# Substitutions in a minibinder against CcmA

Binding the edge of a β-strand poses two chemical problems at once: the exposed backbone needs hydrogen-bond partners, and the neighbouring side chains, some greasy and some charged, need a matching surface. Here the strand belonged to CcmA, a Cytophagales protein involved in cell shape determination, and the binder had 64 residues. All structures and binding effects below were computed, and would need confirming by experiment.

Target sequence: MFNKLEEKKSATEMVSSTNVISKETKIVGDIRAAGNIRIEGQLEGLVESKTKIVIGDSATIKGNLQSPEMEISGKVEGEVTCSGTLYLTKTAVILGNISTQKLVIENGATFNGDCRMDAKAGMNSKSGPHEEKSQKQLVSA

Starting binder: MEYEAEEKGFTERLSEKDGTVYYEITHDGEEYLSIRVPKEHFSEEVYRFFLRMFENALREAERQ

Backbone model:
Amino acid sequence: MFNKLEEKKSATEMVSSTNVISKETKIVGDIRAAGNIRIEGQLEGLVESKTKIVIGDSATIKGNLQSPEMEISGKVEGEVTCSGTLYLTKTAVILGNISTQKLVIENGATFNGDCRMDAKAGMNSKSGPHEEKSQKQLVSA
Amino acid sequence: MEYEAEEKGFTERLSEKDGTVYYEITHDGEEYLSIRVPKEHFSEEVYRFFLRMFENALREAERQ
């Protein structure tokens, strides 16, 4: 299983538009992709993409999602970590924690849990019982 | 349960170690997709899902 070094460096510019888990399919495990991932079915575990994750409105995810960009229309229970923009459509249901740089929420989306952004927490809706401003914060924008 | 094939610069590998099934696709030596599934959750449906992923990779390369 050793790779023989090629002179060409394998410079590949692949565009992956669909890695689809059908509505009736359930995957338990971890998935990591260099390109975009779209999930319509059920997944339990970790999903990571170096570009974008799209969770369809029939999808149910239990576990962790990580990607620079995300669009969520389905149900996610667990941790959502987005290093750029997280977009929640009107059908999204998030139960758990969100960490992202930008959050866009359509009317109708539901989430129940903690949301942390790299901005000062004092400006977010602080409906929690108490706040801990010692959250780290980071400036990345 | 160990298998490797190559087509059009893509290599798919399926293997199992210590109760975990690994499925990997590389393109010209670079990681394209990596999936890990516990063996007790590895089924014919999951195997067909792996096959579809390889077909999708080949198809997307054809579309450029």
């Amino acid at each position: 299983m050793f790779n023989k070094l090629e002179e060409k460096k394998s410079a590949t510019e692949m565009v992956s538009s669909t890695n689809v888990i059908s509505k009736e399919t359930k995957i338990v495990g971890d998935i990591r992709a260099a390109g975009n991932i779209r999930i319509e079915g059920q997944l339990e575990g970790l999903v990571e993409s170096k570009t974008k994750i799209v969770i369809g409105d029939s999808a149910t995810i239990k576990g962790n999602l990580q990607s620079p960009e995300m669009e969520i229309s389905g149900k996610v229970e667990g941790e959502v970590t987005c290093s750029g923009t997280l977009y929640l459509t009107k059908t999204a249901v998030i139960l758990g924690n969100i960490s992202t740089q930008k959050l866009v929420i359509e009317n109708g989306a539901t989430f129940n849990g903690d949301c942390r952004m790299d901005a000062k927490a004092g400006m977010n809706s602080k409906s929690g019982p108490h706040e801990e401003k010692s959250q780290k914060q980071l400036v990345s924008a | 349960m160990e298998y490797e094939a190559e087509e059009k610069g893509f290599t798919e590998r399926l293997s199992e170690k210590d109760g975990t099934v690994y499925y990997e696709i590389t393109h010209d030596g670079e990681e394209y997709l990596s999936i890990r599934v516990p063996k007790e959750h590895f089924s014919e449906e999951v195997y067909r899902f792996f096959l579809r992923m390889f077909e999708n990779a080949l198809r997307e390369a054809e579309r450029q």

In the starting model, the binder's fourth strand paired with the target, with backbone hydrogen bonds from binder Y32, S34 and R36 to target A34, R32 and D30, respectively. The binder's helix lay across target I21, T25 and I27 and reached toward S17. Each design was made from, and compared with, the best design so far.

## F to Y at position 49

Predicted binding was weaker with tyrosine. Binder F49, on the helix, had rested against target I21 and I27; Y49 kept both and also reached T25. The added hydroxyl may have been costly to bury beside this nonpolar patch.

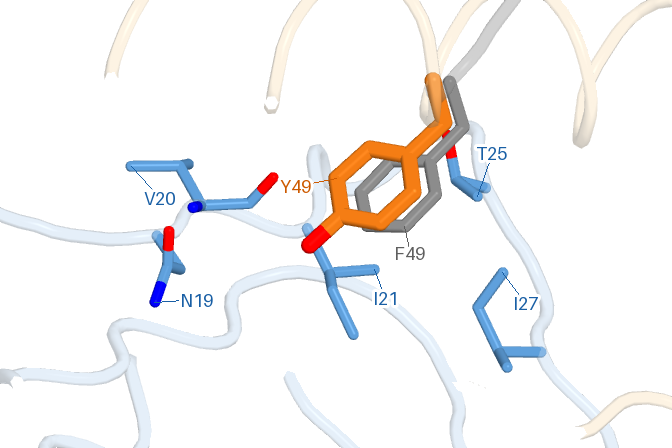
F to Y at position 49 near target I21, T25 and I27, with the old side chain gray, the new one orange and target residues blue. The close-ups each come from a single predicted structure, whose polar contacts are dashed; the discussion ignores those that don't recur across predictions.

## D to T at position 28 and I to H at position 35

Computed binding went down sharply, and the binder could no longer be placed reliably. Its loop residue D28 had made no lasting contact, whereas I35, on the pairing strand, had nestled against target I31. A polar ring at that hydrophobic contact was the likelier culprit, though it was not tested alone.

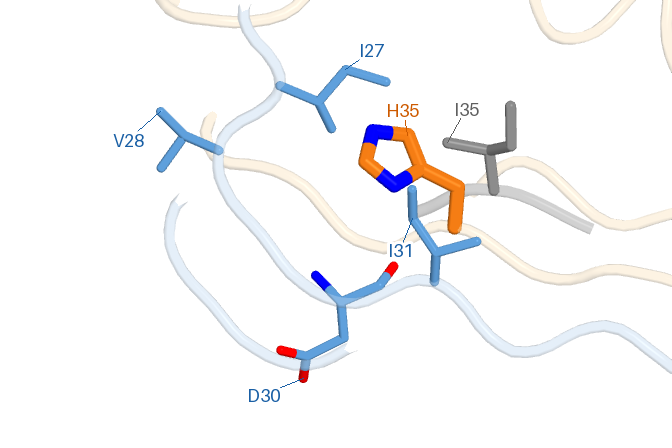
I to H at position 35, near target I27, D30 and I31.

## P to Y at position 38 and H to V at position 41

The modelled interface deteriorated badly. Binder P38 had only grazed target V28 and G29, while Y38 leaned on V28 and formed a backbone hydrogen bond to it, which proline cannot donate. However, the binder moved, and the loop contact between H41 and target V28 almost vanished with valine. Either substitution could have been responsible.

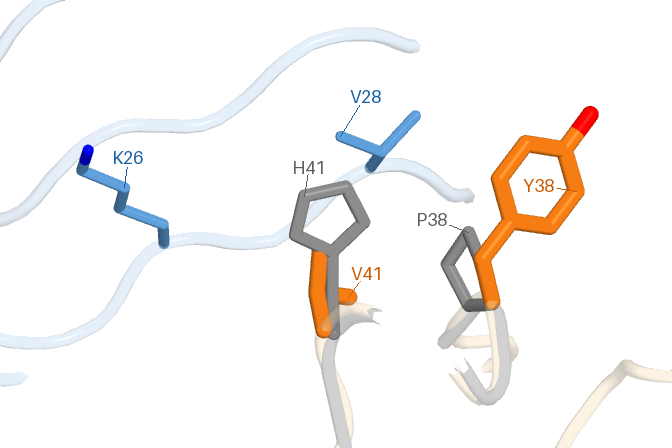
P to Y at position 38 and H to V at position 41, near target K26 and V28.

## H to V at position 41 and E to D at position 45

This pair was predicted to weaken binding greatly. Binder H41 had covered target V28, and E45, on the helix, had hydrogen-bonded to target T25. The variant had no trustworthy bound arrangement, so its contacts could not be read.

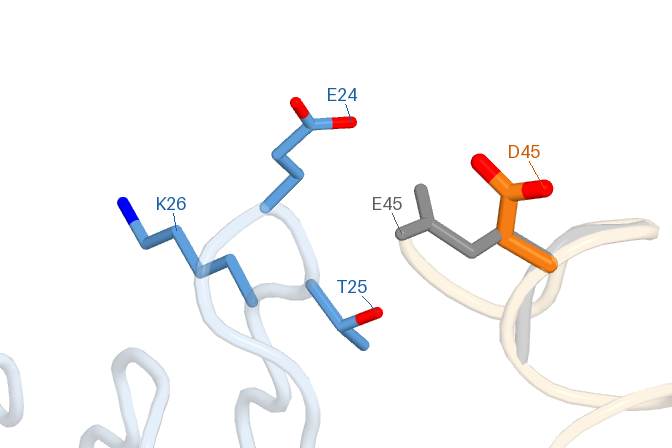
E to D at position 45, overlaid on the earlier complex near target E24, T25 and K26.

## E to D at position 45

On its own, this substitution left predicted binding about the same. The shorter D45 lost touch with target T25 and the binder settled differently, so that hydrogen bond appeared dispensable. This pointed suspicion at the valine in the previous design.

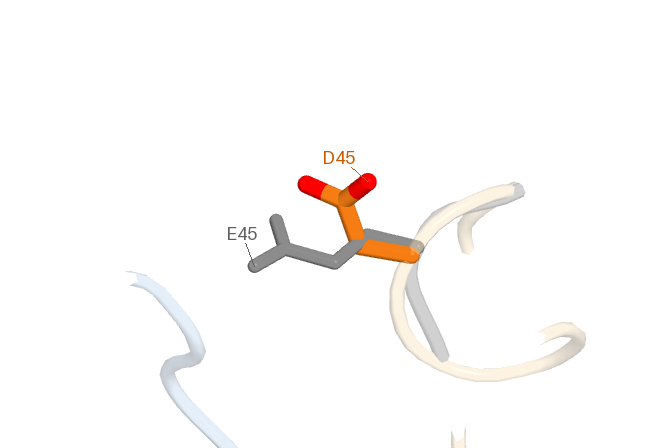
E to D at position 45, with no target residue near enough to be drawn.

## H to N at position 41

Predicted binding was much weaker with asparagine. Binder N41 still touched target V28, although the binder shifted. Histidine's broader ring may have covered the valine better or supported the loop, which would also fit the designs carrying V41.

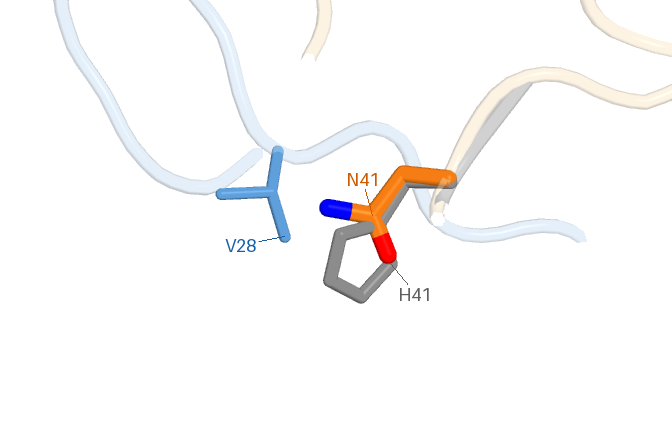
H to N at position 41, beside target V28.

## L to V at position 33 and V to W at position 46

Computed binding fell a long way. Binder V33 met target A33, as leucine had. On the helix, V46 had just brushed target K26 and I27, whereas W46 pressed against I27 and I31, and binder F49 also reached I31. The bulky indole may have displaced the binder, but the substitution at 33 could also have contributed.

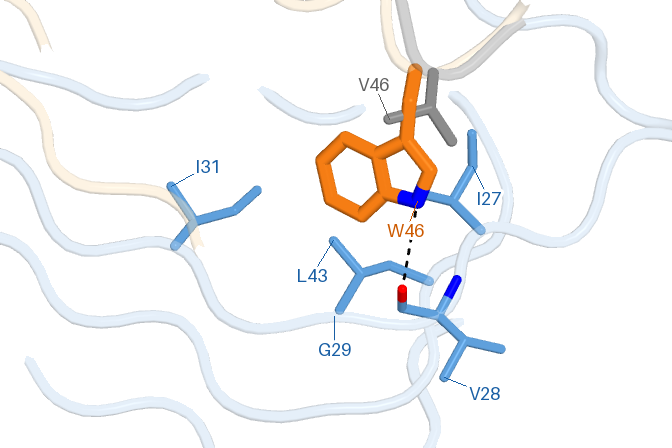
V to W at position 46, near target I27, I31 and L43.

## P to N at position 38 and A to L at position 61

The modelled interface deteriorated greatly. Like tyrosine before it, binder N38 gained side-chain contact and a backbone hydrogen bond with target V28, and the binder moved. Position 61, on the helix, had no steady partner before or after. Proline's rigidity may have been worth more than the new bond, though neither replacement was tested alone.

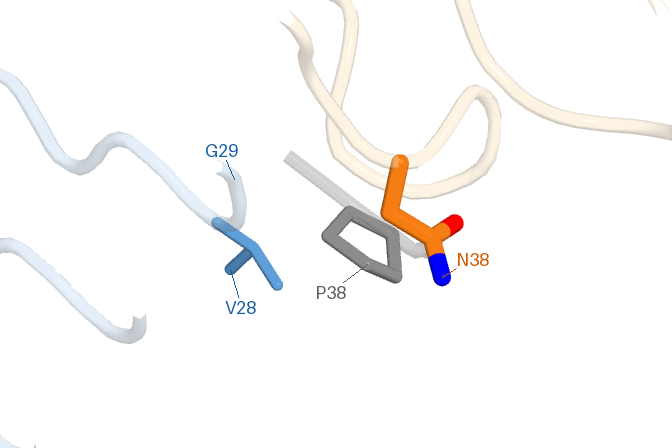
P to N at position 38, beside target V28 and G29.

## E to L at position 45 and F to L at position 49

Together, the leucines were predicted to weaken binding severely. Binder L45 gave up the hydrogen bond to target T25 and merely skimmed E24, while L49 retained I21 and I27 in a shifted complex. Since that bond had seemed dispensable, poorer filling of the patch by L49 was plausible, but so was a cost from leaving greasy L45 exposed.

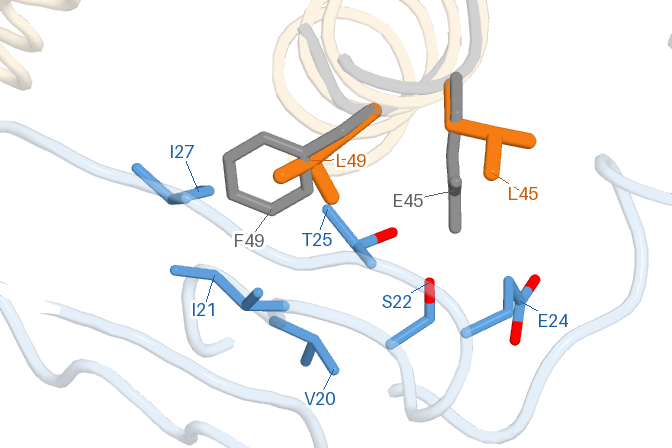
E to L at position 45 and F to L at position 49, near target I21, E24, T25 and I27.

## L to V at position 33

Computed binding went down with this substitution alone. Binder V33 still met target A33, but the binder shifted. Alanine offers little bulk, so leucine's longer reach may have been needed to fill the space. The loss was smaller than when W46 was also present.

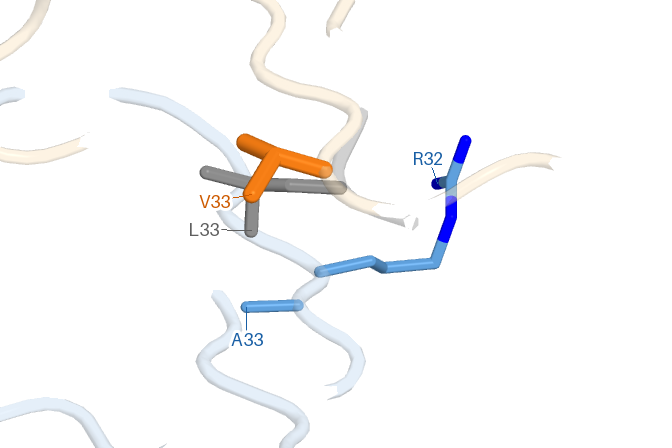
L to V at position 33, beside target R32 and A33.

## D to K at position 28 and E to P at position 31

Predicted binding hardly changed. Binder position 28 stayed free of lasting contacts, and P31 traded the glutamate's salt bridge with target R32 for a glancing touch on A34. As the binder resettled, its R36 came against target D30. The salt bridge seemed nonessential, at least in this combination.

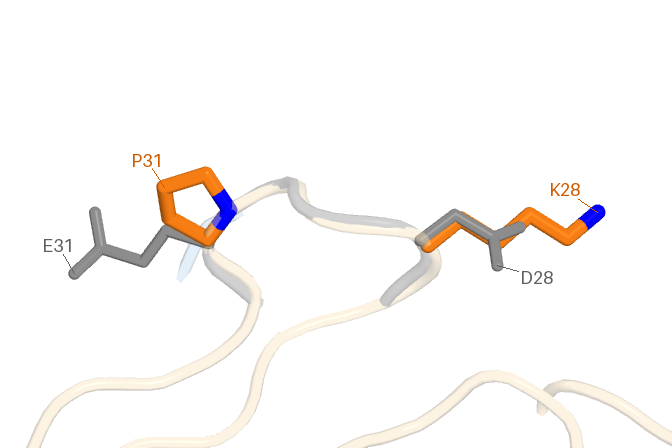
D to K at position 28 and E to P at position 31, with no target residue near enough to be drawn.

## H to F at position 27 and E to L at position 60

The modelled interface improved. Binder H27, on the third strand, had lacked a stable partner, and E60, on the helix, had hydrogen-bonded to target S17. Now F27 and L60 both lay against target M14, whose flexible, nonpolar side chain suits such neighbours. The binder shifted, and its S34 also contacted target R32. Both substitutions were carried forward.

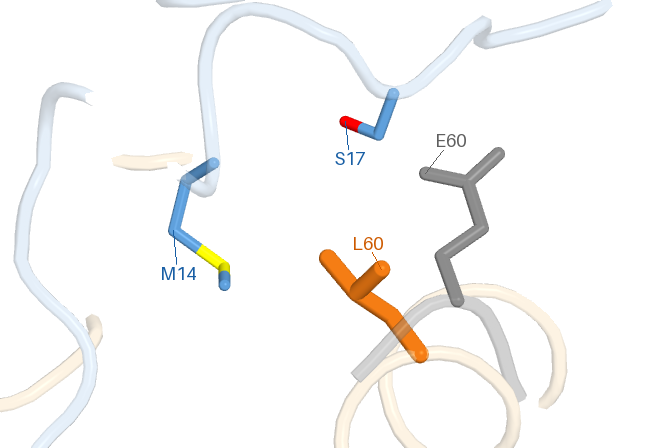
E to L at position 60, near target M14 and S17.

## R to N at position 36 and V to A at position 37

Predicted binding was far weaker. Binder N36 kept the backbone bond to target D30 and lay against that residue, while A37, like valine, scarcely reached V28 and G29. The binder moved: its F50 gained target I27 and I31, but S34 lost its side-chain contact with target R32, and N56 its hydrogen bond to the target T18 backbone. Removing a positive charge near D30 or shrinking a strand residue might each have hurt.

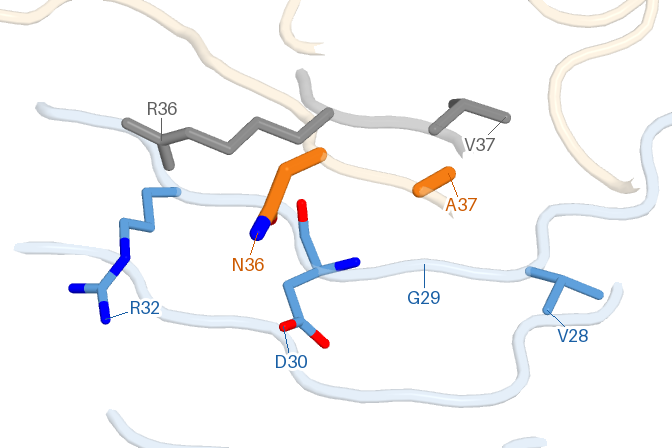
R to N at position 36 and V to A at position 37, near target V28, D30 and R32.

## D to N at position 28

Computed binding stayed roughly level. Neither side chain in this binder loop engaged the target consistently, which probably explained the tolerance, although binder S34 lost its side-chain contact with target R32.

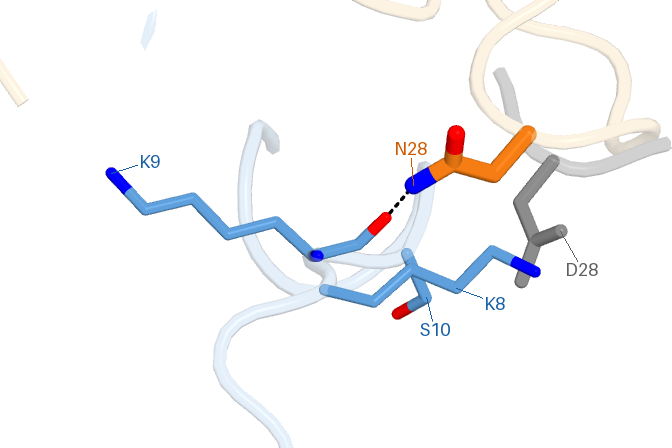
D to N at position 28, near target K8, K9 and S10.

## N to D at position 56 and L to E at position 60

These helix substitutions were predicted to strengthen binding. Yet binder D56 lost asparagine's hydrogen bond to the target T18 backbone, and the restored E60 left M14 and only grazed T18. The contacts did not explain the gain. Both substitutions were kept, alongside F27.

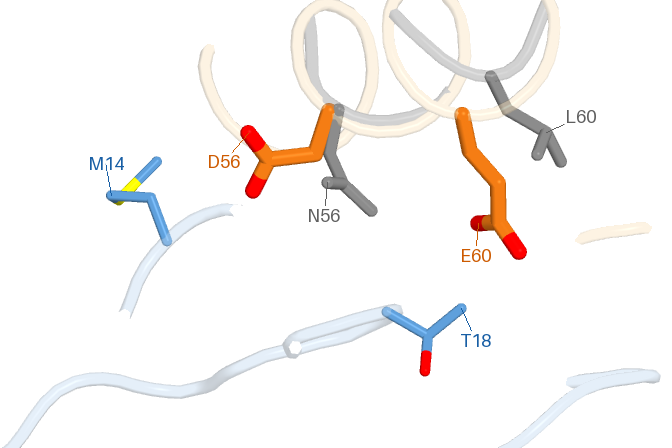
N to D at position 56 and L to E at position 60, near target M14 and T18.

## Q to W at position 64

Computed binding went up. The binder's terminal Q64 had had no regular partner, whereas W64 lay against target E13 and M14. Binder F27, E30 and Y32 also closed in on M14, suggesting that the broad indole helped organize a cluster around the methionine. W64 was carried forward.

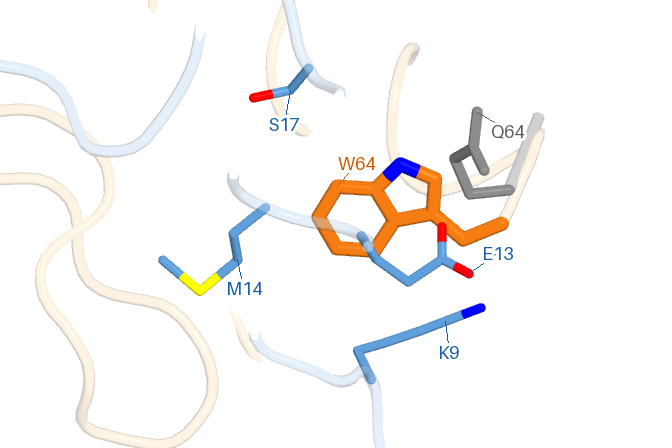
Q to W at position 64, near target K9, E13, M14 and S17.

## F to H at position 27 and E to D at position 60

The modelled interface deteriorated steeply. Binder F27 had touched target K9 and M14, and E60 had rested against S17; neither H27 nor D60 held a contact. Binder E30 and Y32 also let go of M14, and Y32 lost its hydrogen bond to S17. A more polar ring and a shorter acid apparently undid the cluster, though their shares could not be separated.

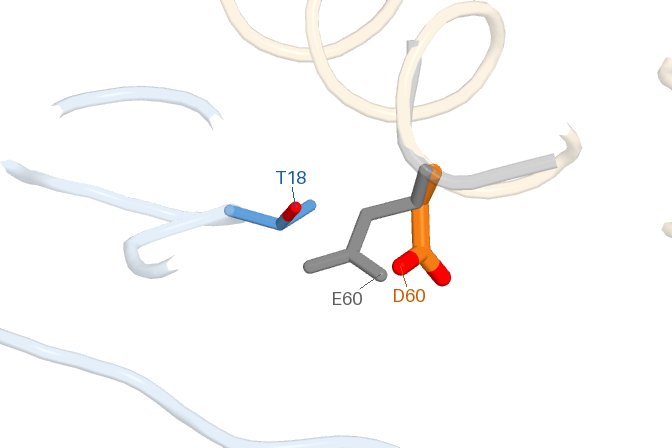
E to D at position 60, near target T18.

## What this target wants from a binder

The best design overall carried H to F at position 27, N to D at position 56 and Q to W at position 64. Its predicted binding was far stronger than the starting binder's, and its interface was modelled with confidence.

Final binder: MEYEAEEKGFTERLSEKDGTVYYEITFDGEEYLSIRVPKEHFSEEVYRFFLRMFEDALREAERW

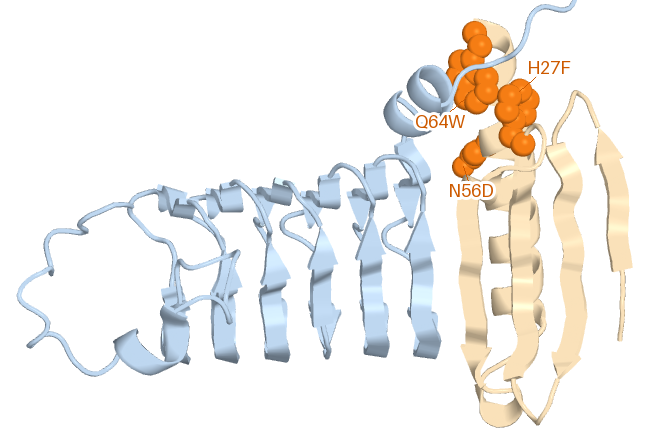
The final complex, with the target pale blue, the binder pale orange and the side chains that differ from the start as orange spheres.

The predictions favored backbone pairing through binder positions 32, 34 and 36, supported by well-fitted side chains: L33 against target A33, I35 against I31, H41 over V28, and F49 on I21 and I27. They also favored aromatic residues around target M14, most clearly W64, together with F27 and Y32. The evidence for F27, I35, R36, V37, P38, D56 and E60 came only from paired substitutions, so their individual worth remained uncertain.

The computed results argued against shortening L33, adding a hydroxyl to F49, replacing H41 with a smaller residue and, less directly, crowding position 46. Binder position 28, the E31 salt bridge and the E45 hydrogen bond appeared more forgiving. Extra contacts alone were a poor guide, since several designs gained them while predicted binding fell.